# Editing a minibinder against an archaeal CBS domain-containing protein

A surface that mixes hydrocarbon with charge poses a problem: a binder must cover the nonpolar side chains without stranding the charged ones away from water. The site on this CBS domain-containing protein from a Hadesarchaea archaeon was such a surface, with aliphatic and aromatic residues lying among arginines and glutamates. The binder was a 70-residue, two-helix minibinder.

Target sequence: MSELSLRLRSRGLHMGIPVKELMSEKVVTVEVDTPLAKVAETMRRRNVGCVVVCERGKPVGVITEWDIMRKVVEKNLEPGRFRARDVMSSPLISVTRGTDVMEALKLMVKRRIRRLPVVEGGRLLGIVTLVDLFSVVQERREMVAEVEKIVGRK

Starting binder: QEYTEEEIEEALEESDRLLARAKKLVIEVDKEAFKLMKKNGGKISRKELERLDKLQDMVTKALAVFFDLQ

Every structure and binding effect described here is a computational prediction, not a measurement. Each step was made on the best design so far, called the working design. The starting binder could not be placed on the target with confidence.

## Step 1: E9→G

Binder E9, in the first helix, had no assignable contacts, since the starting pose was uncertain. The E9→G variant was predicted to bind the target worse. Its pose was also unresolved, so contacts offered no explanation, although glycine generally destabilizes a helix. The glutamate stayed.

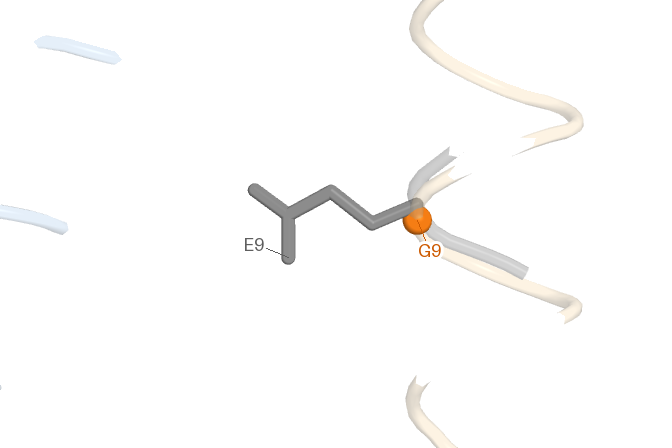
E9→G, with the old binder laid onto the new pose and no target residue near enough to draw; close-ups show old side chains in gray, new ones in orange and target residues in blue. The close-ups each come from a single predicted structure, whose polar contacts are dashed; the description keeps to bonds found in a majority of the models.

## Step 2: F66→L

Binder F66, near the end of the second helix, likewise had no known partner. In the F66→L variant, predicted recognition of the target was about the same. The smaller hydrophobic side chain did not settle the pose, and the edit was dropped.

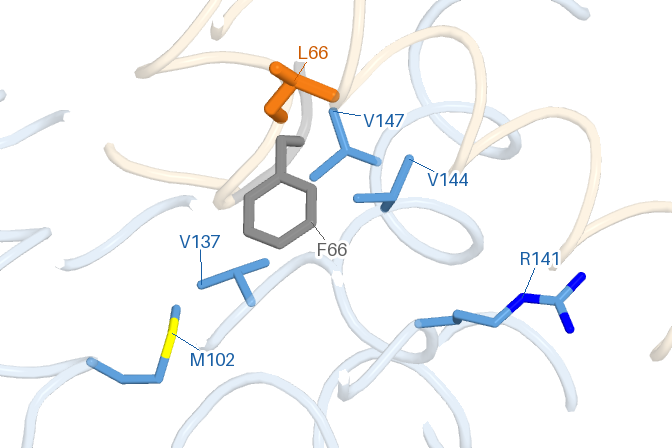
F66→L, with target M102, V137, R141, V144 and V147.

## Step 3: F34→H

Binder F34 sat late in the first helix, its contacts still undefined. The variant's modelled grip on the target was tighter than before. A credible pose appeared, with H34 hydrogen bonded to target E65, including a bond involving the backbone. Histidine keeps a flat ring but adds nitrogens that can pair with a carboxylate, which probably suited this spot better than phenylalanine. This became the working design.

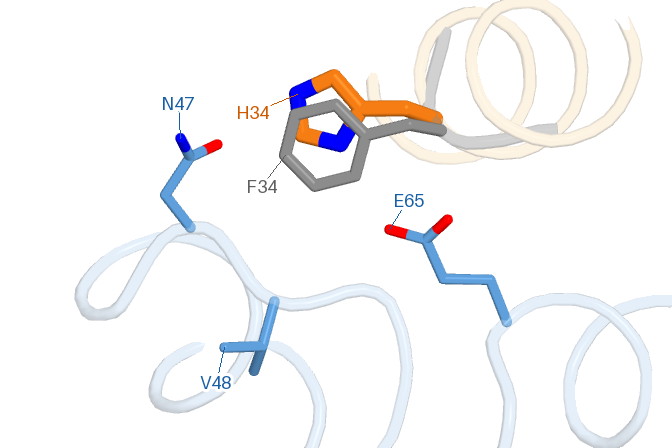
F34→H, with target N47, V48 and E65.

## Step 4: L69→R

Binder L69, at the end of the second helix, only grazed target L8. This edit weakened the predicted interaction with the target, and the pose became uncertain again. A positive charge may have been unwelcome near target R7 and R11, but no reliable geometry remained to check that. Leucine was retained.

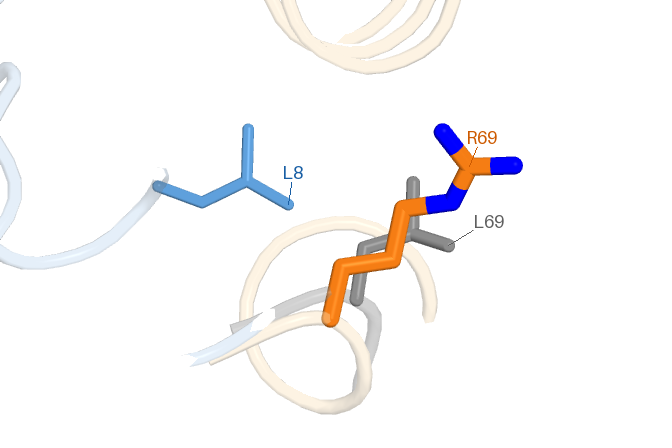
L69→R, with target L8.

## Step 5: K23→H/L63→M

Binder K23, in the first helix, lay against target F134 and hydrogen bonded to S135 and Q138. Binder L63, in the second, touched target V109 and F134. The double variant was predicted to bind far better.

H23 kept both hydrogen bonds and added packing against S135, while M63 had the same partners as the leucine. Elsewhere, binder E9 and D16 formed salt bridges with target R7 and R11, and binder L12 met R7. Binder F67 left target M102 and L105. The pair may have reseated the helices around F134, though this step could not divide the credit. Both edits were carried forward.

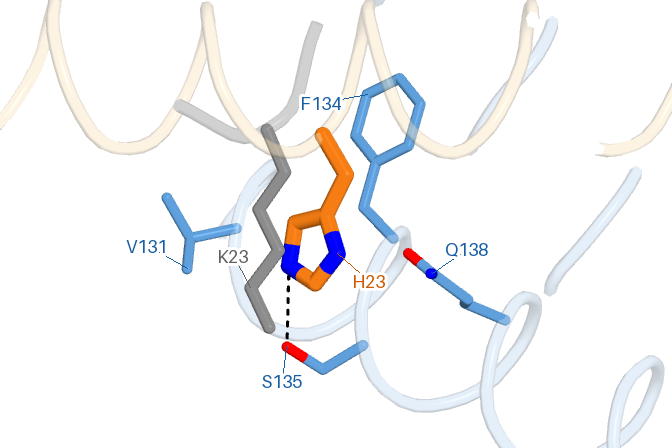
K23→H, with target V131, F134, S135 and Q138.

## Step 6: V26→I

Binder V26, midway along the first helix, rested on target L130, V131 and F134. In the V26→I variant, computed recognition was poorer. Isoleucine touched the same residues, but neighbouring binder I27 lost target V131. New contacts elsewhere, including binder R46 with target V73 and binder D53 with target W66, did not compensate. Valine probably filled the space already, so an extra carbon disturbed the fit. V26 stayed.

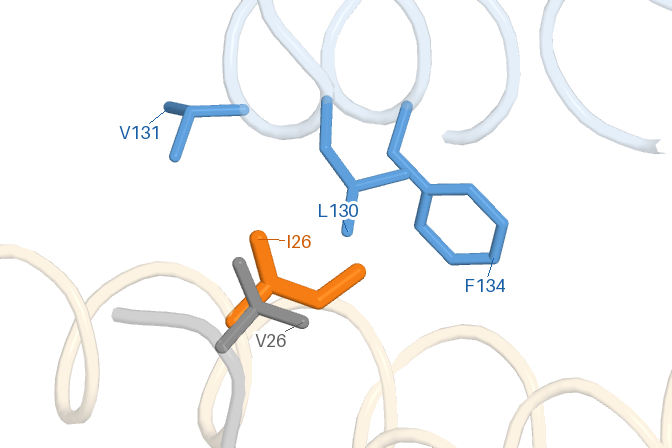
V26→I, with target L130, V131 and F134.

## Step 7: Y3→F/D53→M/Q70→R

Binder Y3, in the N-terminal tail, lay on target S2 and L4. Binder D53, in the second helix, formed a salt bridge with target R70, and the binder's terminal Q70 brushed target S5, L8, R9 and L13. The variant's predicted grip was far looser, and no dependable pose survived. Removing an acid and adding an arginine may have been costly against an arginine-rich surface, but no single edit could be blamed. All were discarded.

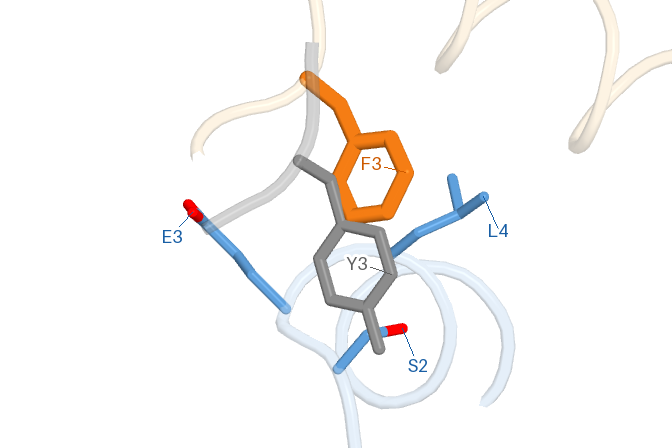
Y3→F, with target S2, E3 and L4.

## Step 8: V59→I

Binder V59, in the second helix, made no consistent contact with the target. The edit strengthened the modelled interaction. I59 made no such contact either, so the interface did not explain the gain. Better packing within the binder or isoleucine's greater helix propensity might have contributed. I59 joined the working design.

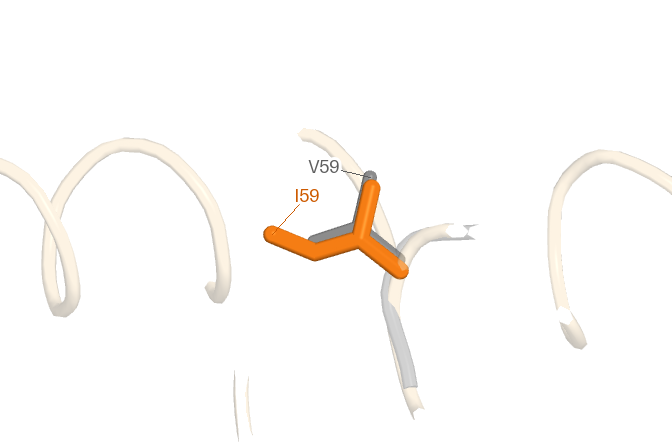
V59→I, with no target residue near enough to draw.

## Step 9: S15→K/L49→R/D53→Q

Binder S15, in the first helix, hydrogen bonded to target R141. In the second helix, binder L49 touched target M69 and E74, while D53 leaned on target W66 and paired with R70. The triple variant was predicted to bind far worse and could not be placed reliably. All three edits made the binder more positive, and their sum may have been too much for this design. The result did not condemn any one of them, but none was kept.

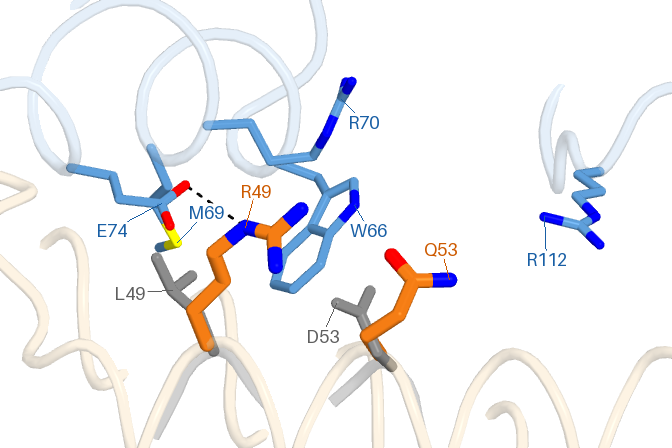
L49→R/D53→Q, with target W66, M69, R70, E74 and R112.

## Step 10: M63→L

Binder M63 sat against target V109 and F134, and this edit restored the starting leucine. Predicted recognition was far poorer. L63 reached the same two residues, and binder F67 returned to target M102 and L105. However, binder H23 lost its hydrogen bond to target S135, and binder Q56 came off target R112.

This reversal isolated one edit from step 5 and showed that methionine mattered in the model. Its flexible, unbranched chain probably fitted between V109 and F134 in a way that let other contacts form. M63 stayed.

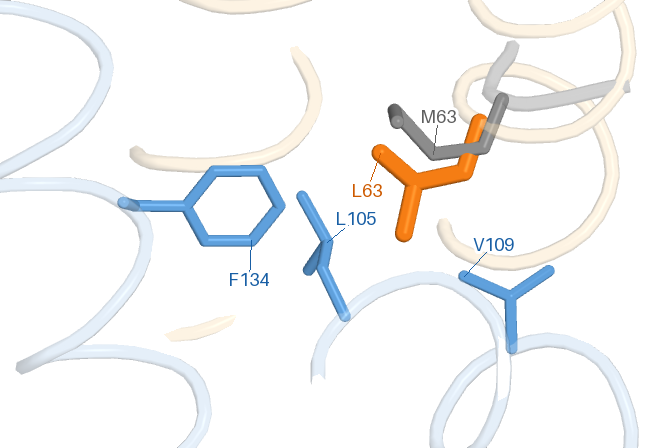
M63→L, with target L105, V109 and F134.

## Step 11: Q56→L

Binder Q56, in the second helix, lay along target R112 and hydrogen bonded to R114, both in a loop. The variant's computed grip was looser than before. L56 touched target W66 and neither arginine. Leucine cannot accept a hydrogen bond from a guanidinium group, and the new nonpolar contact apparently did not repay that loss. Glutamine was retained.

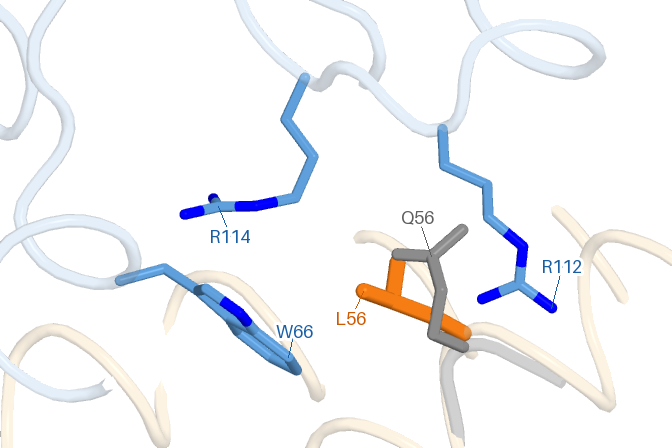
Q56→L, with target W66, R112 and R114.

## Step 12: I44→W/D53→W

Binder I44, in the loop between the helices, touched target M69 and V73. Binder D53 still contacted target W66 and bridged to R70. Together these edits weakened the predicted interaction. W44 extended its contacts to target I68 and V72, and W53 lay against W66 and R70 without the salt bridge. Two bulky rings may have crowded the interface, though their effects could not be separated. Neither was adopted.

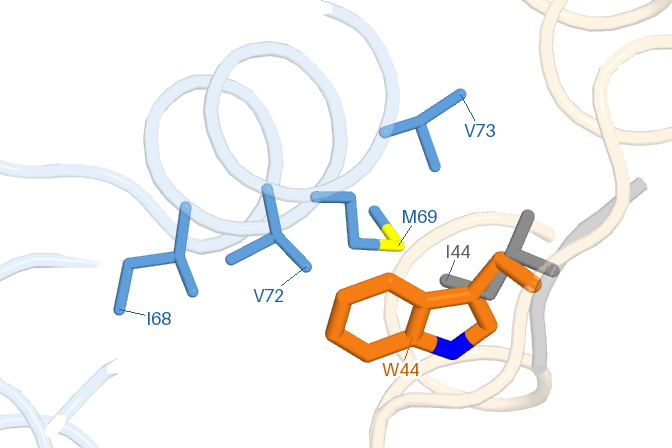
I44→W, with target I68, M69, V72 and V73.

## Step 13: E5→D/V26→L/I27→V

Along the first helix, binder E5 paired with target R7, V26 sat on L130, V131 and F134, and I27 touched V131. The variant was predicted to bind far worse, with no trustworthy pose. A second setback on enlarging position 26 was consistent with a tight fit there, but the shorter side chains at 5 and 27 could also have been responsible. The working design was unchanged.

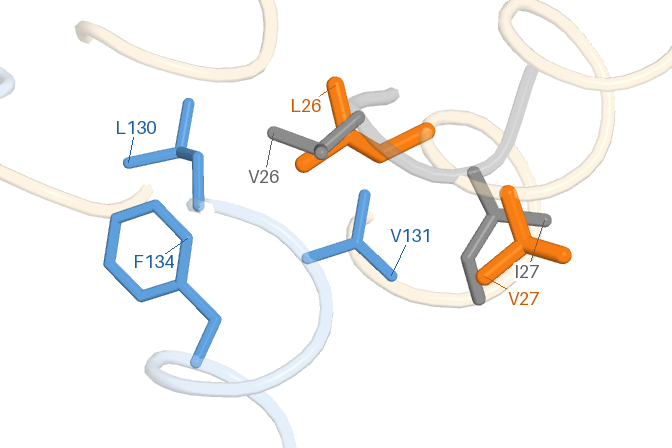
V26→L/I27→V, with target L130, V131 and F134.

## Step 14: Y3→K/A33→T/M37→F

Binder Y3 touched target L4. Late in the first helix, binder A33 skimmed target E65 and M69, and M37 lay on A40, E65 and I68. In this variant, modelled recognition was better.

K3 had no lasting target contact. T33 met target W66 and hydrogen bonded to R114, while F37 kept the methionine's partners and added M43, R44 and M69. Binder D53 gained a salt bridge with target R112, and F67 reached target L13, although binder I8 and A11 lost contacts near the target's N-terminus. A ring spanning two target helices and a hydroxyl beside an arginine were both plausible sources of the gain, but neither was tested alone. All three edits were carried forward.

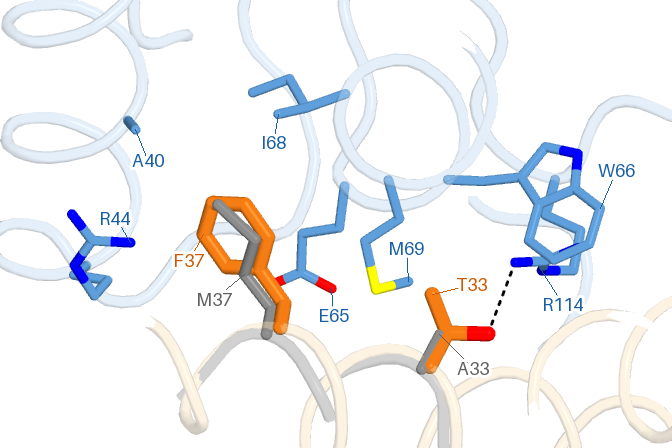
A33→T/M37→F, with target A40, R44, E65, W66, I68, M69 and R114.

## Step 15: L49→R

Binder L49 now touched target W66, M69 and E74. The variant's predicted grip was no tighter or looser than before. R49 kept W66 and formed a salt bridge with E74 but gave up M69. Binder I44 moved from target M69 to W66, and binder D53 lost W66 and its bridge to R112. The gains and losses seemed to cancel, and L49 stayed.

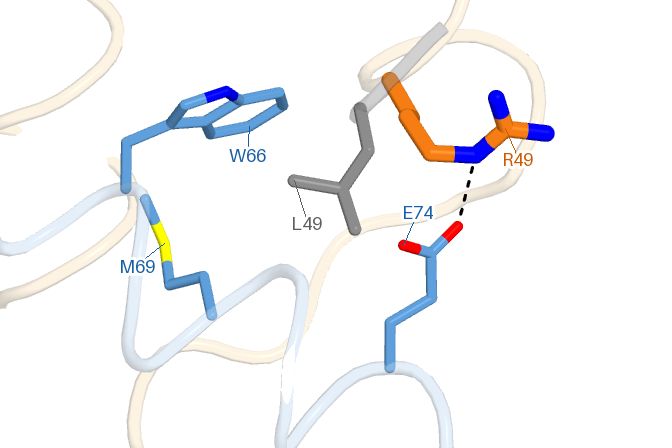
L49→R, with target W66, M69 and E74.

## Step 16: D53→Q

Binder D53 rested on target W66 and paired with R112. This edit left the predicted interaction essentially alone. Q53 kept W66 without the salt bridge, and binder L49 shifted from target E74 toward R70 and V73. The charge at 53 therefore looked dispensable in this design, which cautioned against blaming earlier setbacks on its loss alone. The edit was not kept.

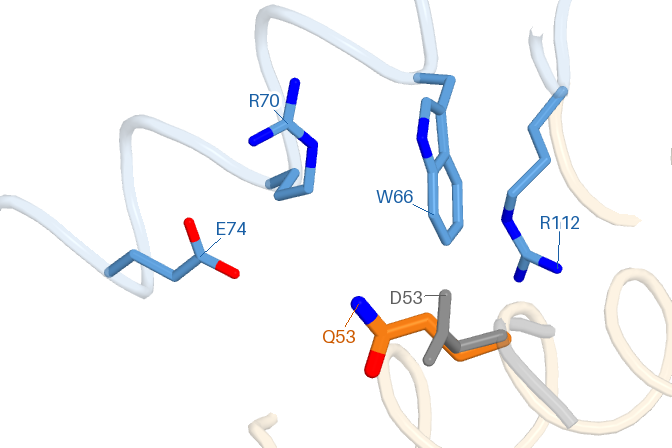
D53→Q, with target W66, R70, E74 and R112.

## Step 17: G42→A/K43→G

Binder G42 and K43, in the connecting loop, had no persistent target contacts. The variant was predicted to bind about equally. The new residues also stayed clear of the target, while binder N40 gained a hydrogen bond to target R44 and Q56 lost its bond to R114. That may have been an even exchange, and the original loop was retained.

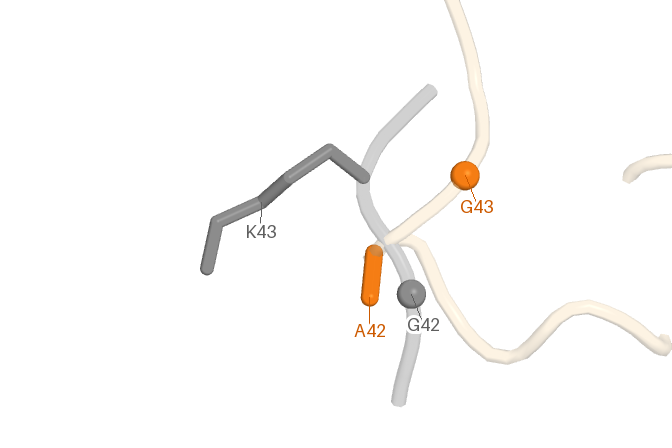
G42→A/K43→G, with no target residue near enough to draw.

## Step 18: S15→K/L49→R

Binder S15 made only a glancing contact with target R141, and L49 touched W66, M69 and E74. Computed recognition was intact. K15 placed a positive charge near R141 with no evident net penalty, and R49 again bridged to E74, with shifts at binder I44 and D53 like those in step 15.

Every edit from step 9 had now been tolerated, though never all together. Either their combination caused that collapse or the interface from step 14 was more forgiving. The working design stayed as it was.

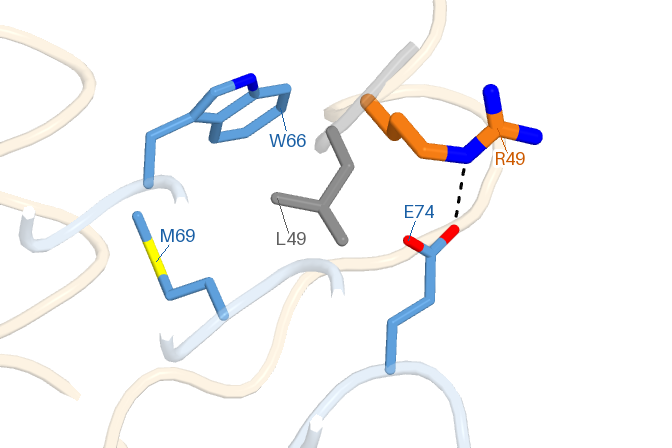
L49→R, with target W66, M69 and E74.

## The resulting design

The best design overall came from step 14 and carried Y3→K/K23→H/A33→T/H34/M37→F/V59→I/L63→M, with H34 replacing the starting phenylalanine. It had a confidently modelled interface and was predicted to bind far better than the start.

Final binder: QEKTEEEIEEALEESDRLLARAHKLVIEVDKETHKLFKKNGGKISRKELERLDKLQDMITKAMAVFFDLQ

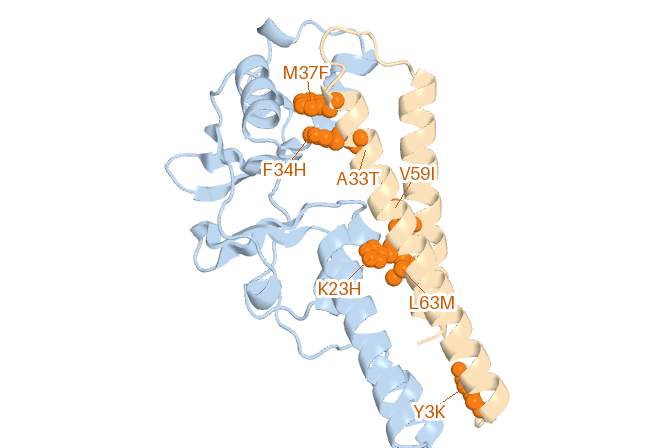
The final complex, with the target in pale blue, the binder in pale orange and side chains that differ from the start as orange spheres.

## What this target wants from a binder

The predictions favored a closely fitted nonpolar centre around target F134, covered by binder L19, A22, H23, V26 and M63. Position 26 did best with valine, and position 63 strongly preferred methionine to leucine. A second patch, including target W66, I68, M69 and V73, was covered by binder T33, L36, F37, I44, L49 and L52. The aromatic ring at 37 made broad contact there, though its benefit was never isolated.

Around these patches, the models favored polar partners: histidine at 34 for target E65, glutamine at 56 and threonine at 33 for R114, and hydrogen bonding from position 23 to S135 and Q138. Binder acids met target arginines, with E9 at R7, D16 at R11 and R141, D30 at R114 and R115, and D57 at R112. Isoleucine was preferred at 59 without touching the target, while positions 15, 42, 43, 49 and 53 allowed some latitude in the final design.

The predictions argued against glycine at 9, extra bulk at 26, leucine at 56 or 63, arginine at 69, paired tryptophans at 44 and 53, and several simultaneous shifts toward positive charge.